The starting design is an 87-residue minibinder that lays its third strand alongside a strand of its target, an alpha/beta hydrolase family protein from Actinomycetes. All structures and changes in binding described here are predicted, not measured.

Target sequence: MPRRPSRSVPTVVLPGWNGSGDGHWQSWLEGELRAAGRETVRPDVPDWDVPVLADWLAALRAVLAPLPADGFDVVAHSLGAVLWLHHAAAPDGPRPARVALVSPPSPQLDVPEIAEFLPPPLDVDAVRAAADGTVLVGGSDDEHCPEGIAAAYGVALKMATTVVEGGGHLNTESGYGQWPAMLSWCNRDNLAFF

Starting binder: MTLIDLSDDDFRINVEPLEGDDDDPDVYLVTLTLDDGNRLVVPAYPAEIVADYDPDDSKTLDIAGERYAVPGLDSDEVAAALAEAAR

Here is the predicted structure of the unmutated complex.
């Protein structure tokens, strides 16, 4: 198989509730990609600490609008993965080549501050249409999805789930300030998060 | 569609019903565990209920005498290993 050529189109990084600070693997990933000459972008939401679905969708769509169709990836964590599922159900703007949905919280999570986000639409056809490929990744013991991400999302979306042993919520607290496997995925060196 | 090259890796396969319906589970979870402990978890559905589903790469298994579809699985080697494990 020929190696995919390197491109300078952005990787769209979708943080979750409270954003992704300097210690989060998403911030580390942006640093690594930029050092390799690739662009990254995050939505500019009004307040990462006070999630409002309409505002987050608008911010996401604003960063997507100038991008070339099929020429970027999306890497979404936690509530950001849920945001992507809302977007996919009624997409507006160019479609990415690939999407990684990382550690979405349980659709059944009963937290008033994010109630607008849950449950997200779990629409198989919409998710498949929204990108050339979407992957689902979660930790083996994610406290925010106690039923497991495969059971909570993989079944409903008819998708395989990559489960990272010992990954927890795949955040800074669970040891994911850096995540080389995600960088390998972004570089097309690893197509399925081993 | 994401592919894993399992031809070069050791893995274990486990097939279990998804918790929920005690009498007749609607789906099984098929877990492929790699050497480093990471897993690929693939849902398997009764083939007749996914007949109108348009998967590009679904394979089928026999589990306890019933045929199941495994969406998102594109490797013939993995499908053969799953079929052997489901016997």
């Amino acid at each position: 198989m020929p190696r995919r050529p390197s491109r300078s189109v952005p990787t769209v990084v979708l943080p979750g509730w409270n954003g992704s600070g300097d210690g989060h693997w998403q911030s580390w990933l942006e640093g690594e990609l930029r050092a390799a000459g690739r662009e990254t972008v995050r939505p500019d939401v009004p307040d990462w600490d006070v999630p409002v679905l309409a505002d987050w969708l608008a911010a996401l769509r604003a960063v997507l609008a100038p991008l070339p169709a099929d020429g970027f990836d999306v890497v979404a964590h936690s509530l950001g993965a849920v945001l992507w599922l809302h977007h996919a159900a009624a997409p507006d703007g160019p479609r990415p080549a690939r999407v990684a949905l990382v550690s979405p919280p349980s659709p059944q999570l009963d937290v008033p501050e994010i109630a607008e986000f849950l449950p997200p639409p779990l629409d198989v056809d919409a998710v498949r249409a929204a990108a050339d490929g979407t992957v689902l990744v979660g930790g083996s013991d994610d406290e925010h999805c106690p039923e497991g991400i495969a059971a909570a999302y993989g079944v409903a979306l008819k998708m395989a789930t990559t489960v990272v042993e010992g990954g927890g919520h795949l955040n800074t607290e669970s040891g994911y300030g850096q995540w080389p496997a995600m960088l390998s995925w972004c570089n097309r060196d690893n197509l399925a998060f081993f | 569609m994401t592919l894993i090259d399992l031809s070069d890796d050791d893995f274990r396969i486990n097939v279990e019903p998804l918790e929920g319906d005690d009498d007749d589970p609607d789906v099984y979870l098929v877990t492929l565990t790699l050497d480093d402990g990471n897993r690929l978890v693939v849902p398997a559905y009764p083939a007749e209920i996914v007949a109108d589903y348009d998967p590009d790469d679904s394979k089928t298994l026999d589990i306890a005498g019933e045929r199941y579809a495994v969406p998102g699985l594109d490797s013939d080697e993995v499908a053969a290993a799953l079929a052997e494990a489901a016997r």

Binder Arg39 and Val41 form backbone hydrogen bonds with target Val163 and Thr161, respectively. Binder Leu18, Val27 and Pro43 gather around target Val155, while binder Leu34 and Asn38 rest against target Phe194. Below, residues belong to the binder unless marked as the target's, and the incumbent is the best design so far.

## Trial 1: positions 9 and 30

Weaker or stronger: the binder with Asp9 to Ile and Val30 to Ile?

Neither; predicted binding is about the same. Loop position 9 and second-strand position 30 make no lasting contact with the target before or after, so the added hydrophobic surface apparently finds no partner. The starting design stays.

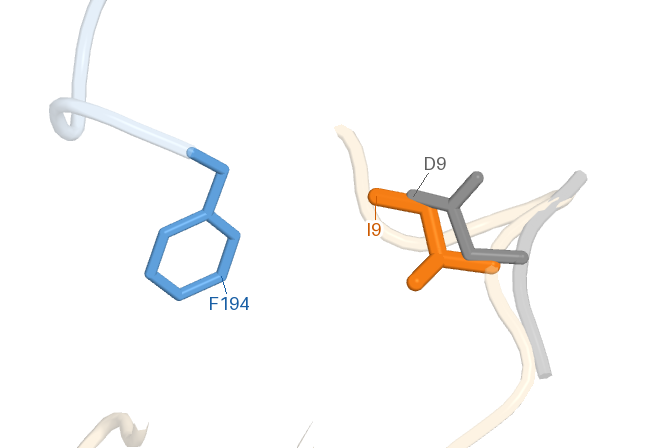
Asp9 to Ile is shown with target Phe194, with the old side chain gray, the new one orange and the target blue. Throughout, dashed lines are the polar contacts of just the one model drawn; the discussion ignores those that don't recur across predictions.

## Trial 2: positions 29 and 73

Do Leu29 to Tyr and Leu73 to Gly make this a better or a worse binder?

A better binder, by prediction, and both replacements carry forward. On the second strand, Leu29 only grazes target Val155. Tyrosine lies against target Ala151 and Val155 and hydrogen-bonds to the backbone of that alanine. Its ring and hydroxyl plausibly explain the gain, although loop position 73, without a steady contact either way, may contribute indirectly.

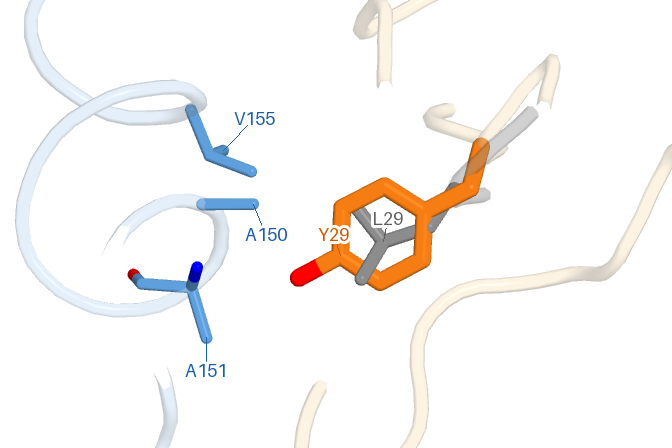
Leu29 to Tyr is shown with target Ala150, Ala151 and Val155.

## Trial 3: position 53

Does Tyr53 to Pro impair binding?

No; predicted binding is left intact, and the incumbent stays. This loop tyrosine only brushes target Lys158. Proline gives that up, and Glu77 loses contact with target Leu191, suggesting that neither contact matters much.

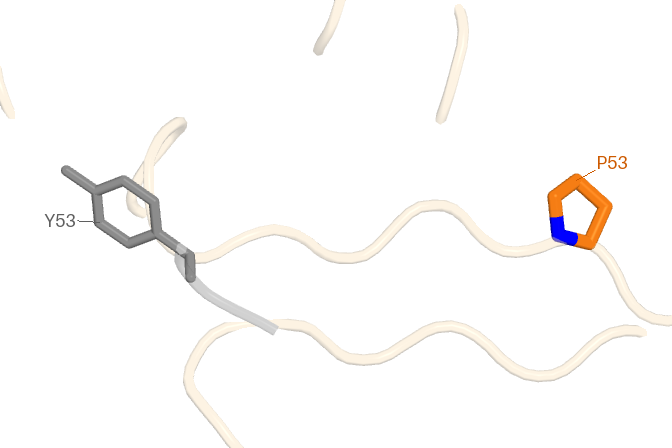
Tyr53 to Pro is shown with the old binder laid onto the new pose.

## Trial 4: positions 43 and 74

With Pro43 to Val and Asp74 to Tyr, does binding drop?

Yes, predicted binding drops sharply. On the third strand, Pro43 nestles against target Val155, Lys158 and Met159, whereas valine keeps only the first of these. In the second helix, Tyr74 loses the aspartate's contact with target Gly133, and the binder shifts. Proline's compact ring may fit this patch especially well, but the two replacements are not tested separately.

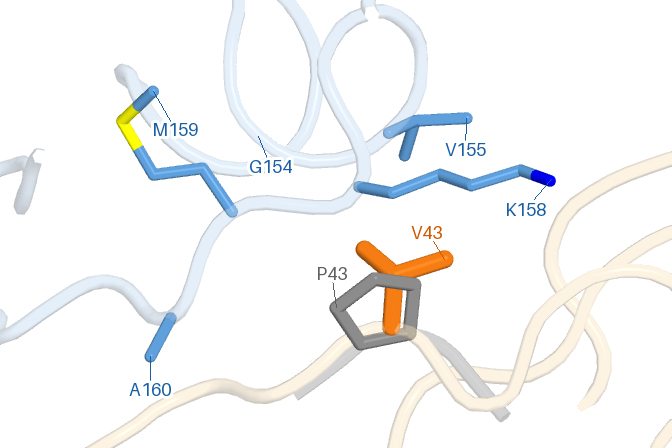
Pro43 to Val is shown with target Gly154, Val155, Lys158, Met159 and Ala160.

## Trial 5: positions 38 and 74

Does the variant with Asn38 to Asp and Asp74 to Phe retain less affinity than the incumbent?

No, its computed affinity is about the same, and it is not kept. On the third strand, Asp38 preserves a hydrogen bond to the backbone of target Glu165 and adds contact with target Phe194, which Asn38 lacks in this incumbent. Position 74 leaves target Gly133 and the pose moves, so gains and losses may cancel.

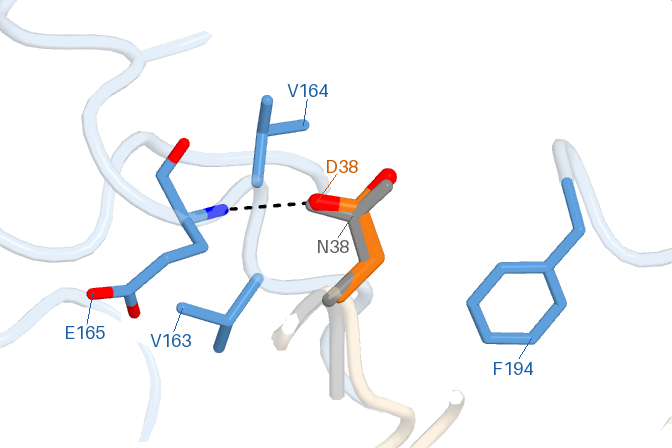
Asn38 to Asp is shown with target Val163, Val164, Glu165 and Phe194.

## Trial 6: position 39

Is Arg39 to Val bad news for binding?

Yes, the prediction is bad news. Valine keeps the backbone pairing and packing with target Val163, but the binder shifts. Tyr29 loses its hydrogen bond and Pro43 leaves target Val155, and new contacts elsewhere do not appear to compensate. Arginine's positive charge may suit nearby target Glu165, with which it forms a salt bridge in the starting design, though not in this incumbent.

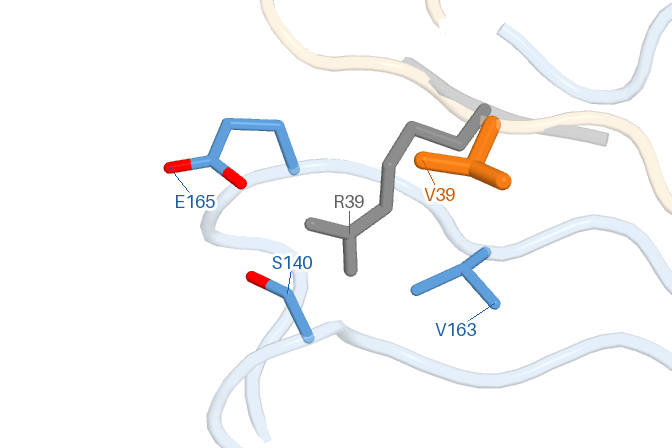
Arg39 to Val is shown with target Ser140, Val163 and Glu165.

## Trial 7: positions 74 and 75

Weaker or stronger: the binder with Asp74 to Phe and Ser75 to Asn?

Neither, as modelled, so the incumbent stands. These helix positions give up contact with target Gly133 and a light touch on target Met159 and Ala160. The binder resettles, with Asn38 reaching target Phe194. The helix contacts seem dispensable here.

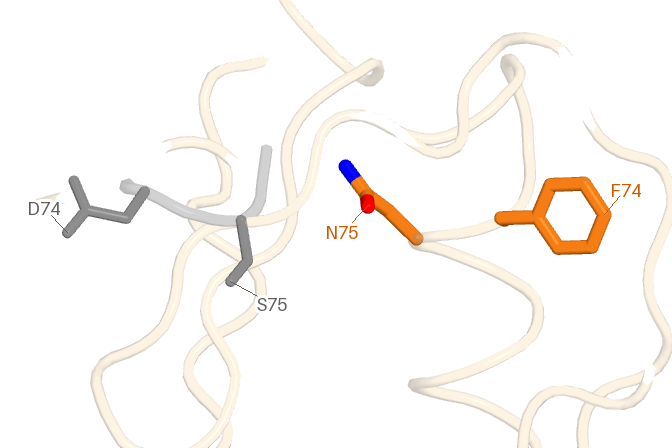
Asp74 to Phe and Ser75 to Asn are shown with the old binder laid onto the new pose.

## Trial 8: position 45

Does Tyr45 to Asp turn this into a better or a worse binder?

A worse binder, by prediction. The loop tyrosine only skims target Lys158, and aspartate makes no steady contact despite its complementary charge. The pose changes and Tyr29 loses its hydrogen bond, which suggests that Tyr45 helps seat the binder.

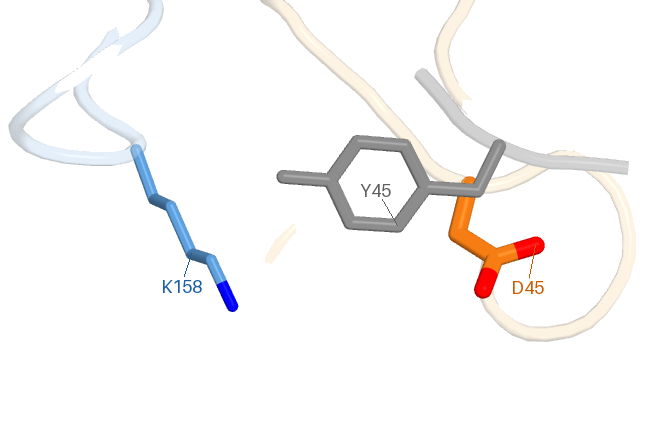
Tyr45 to Asp is shown with target Lys158.

## Trial 9: position 39

Does Arg39 to Glu impair binding?

Yes, predicted binding is impaired. Strand pairing with target Val163 survives, but the binder moves, losing the Tyr29 hydrogen bond and some packing by Val41 and Pro43. A new salt bridge from Glu19 to target Lys158 does not rescue it. Repulsion from target Glu165 is possible, but since neutral valine also fares worse, the loss of arginine is the simpler explanation.

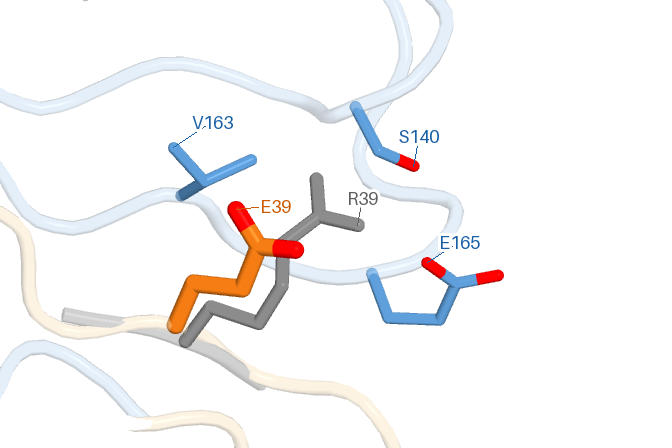
Arg39 to Glu is shown with target Ser140, Val163 and Glu165.

## Trial 10: positions 72 and 74

Judge the variant with Gly72 to Lys and Asp74 to Leu: does binding drop?

No, predicted binding climbs, and both replacements join the incumbent. Neither Lys72 in its loop nor Leu74 in its helix holds a contact with the target. Instead the binder shifts, trading some earlier contacts for a grip by its N-terminal segment. Leu3 pairs backbones with target Leu191, Ile4 leans on that same leucine, and Asp5 gains a backbone hydrogen bond with target Asn190. The effect seems indirect and cannot be assigned to either replacement.

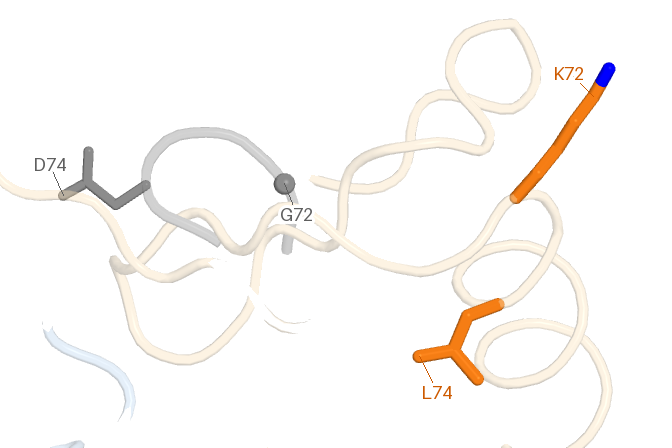
Gly72 to Lys and Asp74 to Leu are shown with the old binder laid onto the new pose.

## Trial 11: position 78

Does the Val78 to Ser variant retain less affinity than the incumbent?

Yes, it is expected to retain less. Val78, in the second helix, has no regular partner on the target. Serine grazes target Ala192 and Phe194, but the pose shifts and Thr2, Leu3 and Ile4 lose their hold on target Leu191. Valine may support internal packing that positions this segment.

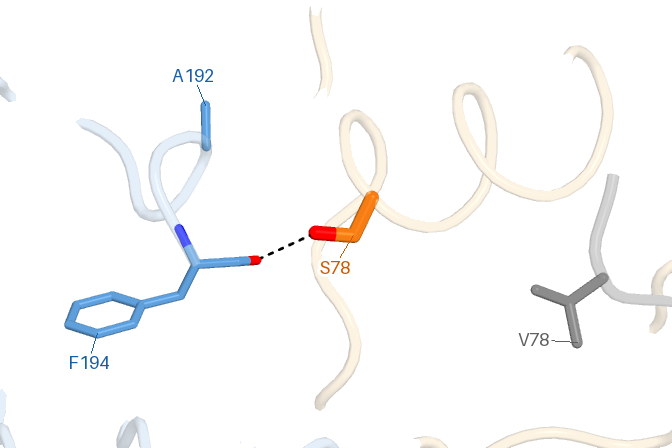
Val78 to Ser is shown with target Ala192 and Phe194, the old binder laid onto the new pose.

## Trial 12: position 38

Is Asn38 to Asp, on its own, bad news for binding?

No, the prediction is good news, and Asp38 carries forward. Both residues hydrogen-bond to the backbone of target Glu165 and rest on target Phe194, so the local contacts do not explain the gain. Elsewhere, Ile4 adds contact with target Ala192. The neutral result in trial 5 comes with a different incumbent and a companion replacement, so context appears to matter.

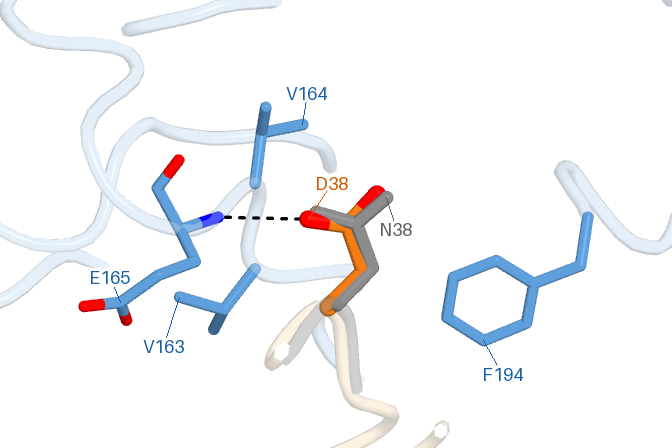
Asn38 to Asp is shown with target Val163, Val164, Glu165 and Phe194.

## Trial 13: positions 5 and 42

Weaker or stronger: the binder with Asp5 to Tyr and Val42 to Glu?

Far weaker, as computed. In the incumbent, loop residue Asp5 bonds with target Asn190, and third-strand Val42 sits against target Ala160. The variant cannot be placed reliably, so its contacts are unknown. A charge beside that nonpolar alanine could be costly, but either replacement may be responsible.

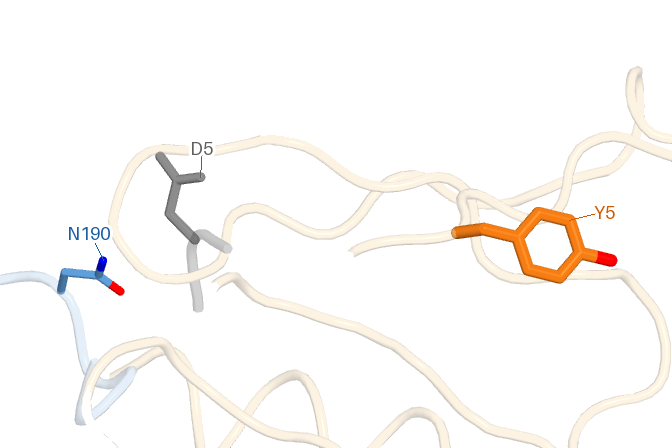
Asp5 to Tyr is shown with target Asn190, the variant laid onto the earlier design's pose.

## Trial 14: positions 7 and 74

Do Ser7 to Pro and Leu74 to Phe make a better or a worse binder?

A far worse binder, by prediction. Loop position 7 gains a contact with target Phe194, while position 74 still has none. Thr2 loses both its hydrogen bond to the backbone of target Asp132 and its contact with target Leu191. A stiffer loop or a bulkier helix residue could each disturb the N-terminal grip.

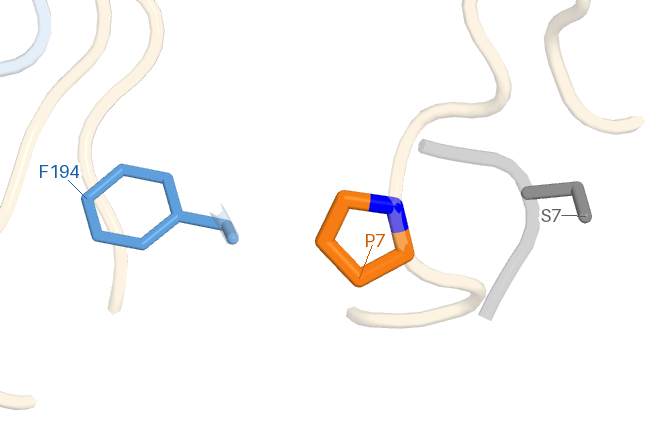
Ser7 to Pro is shown with target Phe194, the old binder laid onto the new pose.

## Trial 15: positions 18 and 74

Do Leu18 to Tyr and Leu74 to Phe impair binding?

Yes, modelled binding is severely impaired. At loop position 18, tyrosine keeps the contact with target Val155 and adds target Ala151. Phe74 stays off the interface, Phe11 reaches target Phe194, and Thr2 again loses its hydrogen bond. These contacts hardly explain so large a fall.

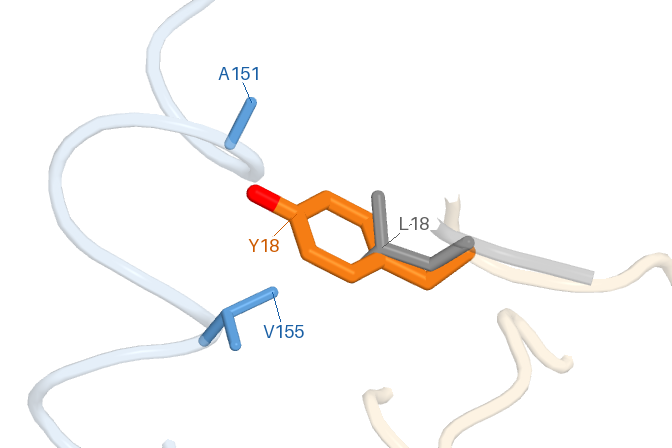
Leu18 to Tyr is shown with target Ala151 and Val155.

## Trial 16: positions 42 and 74

With Val42 to Leu and Leu74 to Phe, does binding drop?

Yes, predicted binding drops steeply. Leu42 still meets target Ala160, and Phe74 finds no target partner. Some packing is gained elsewhere, but Thr2, Asp5 and Tyr29 lose their hydrogen bonds to the target. Extra bulk at either replaced position may misalign the interface.

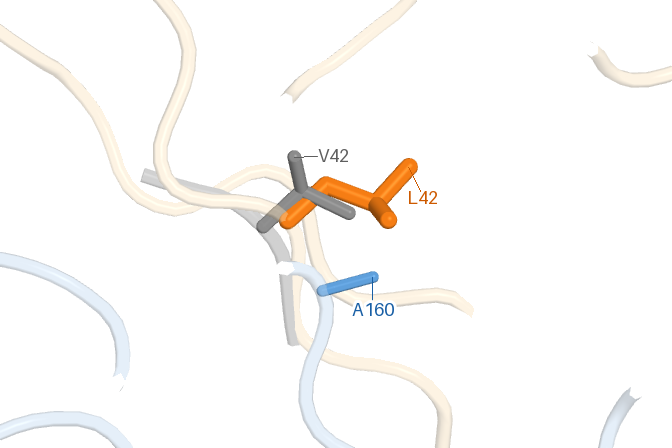
Val42 to Leu is shown with target Ala160.

## Trial 17: positions 74 and 78

Does the variant with Leu74 to Phe and Val78 to Ser retain less affinity than the incumbent?

Yes, it is predicted to retain far less. Neither helix position engages the target steadily, yet Thr2, Ile4 and Asp5 all lose contacts. Ser78 alone does less harm in trial 11, and every variant exchanging Leu74 for Phe falls sharply. Phenylalanine may therefore disrupt the N-terminal grip, which would fit its apparent harmlessness in trials 5 and 7, before that grip forms. It is never tested alone, however.

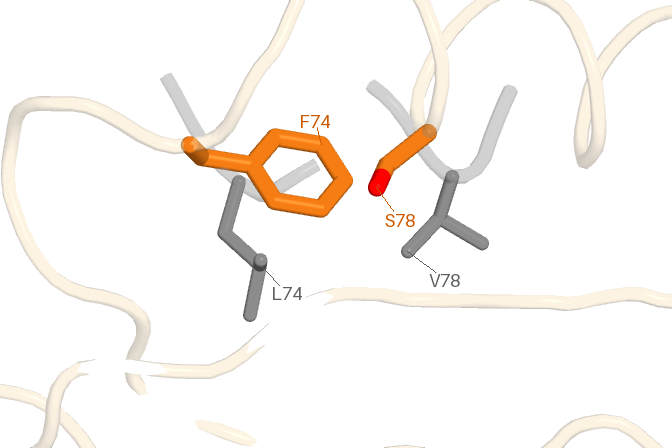
Leu74 to Phe and Val78 to Ser are shown with the old binder laid onto the new pose.

## What does this target want from a binder?

The best design is the incumbent from trial 12, carrying Leu29 to Tyr, Asn38 to Asp, Gly72 to Lys, Leu73 to Gly and Asp74 to Leu. It is predicted to bind far better than the start, with a confidently modelled interface.

Final binder: MTLIDLSDDDFRINVEPLEGDDDDPDVYYVTLTLDDGDRLVVPAYPAEIVADYDPDDSKTLDIAGERYAVPKGLSDEVAAALAEAAR

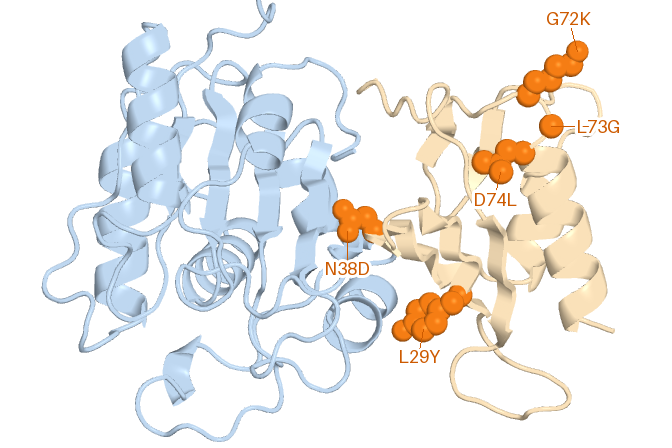
The whole final complex shows the target in pale blue, the binder in pale orange and the side chains that differ from the start as orange spheres.

The predictions favor a binder strand paired with target Thr161 and Val163. Along it, they favor Asp38 and Arg39 beside target Glu165, where the arginine forms a salt bridge, and nonpolar Leu40, Val41 and Val42 against target Ala150 and Ala160. Compact Pro43 fits against target Val155, Lys158 and Met159.

Around that strand, Leu18 and Tyr29 cover the target helix at Val155, with tyrosine offering both a ring and a hydrogen bond, while Leu34 covers target Phe194. At the N-terminus, Thr2 and Asp5 supply hydrogen bonds, and hydrophobic Ile4 meets target Leu191 and Ala192. Leu74 and Val78 seem to support this grip indirectly.

The predictions argue against removing Arg39, placing Asp at 45 or placing Ser at 78. With less certainty, because these come only in pairs of replacements, they also disfavor Val at 43, charge or extra bulk at 42, and Phe in place of Leu74.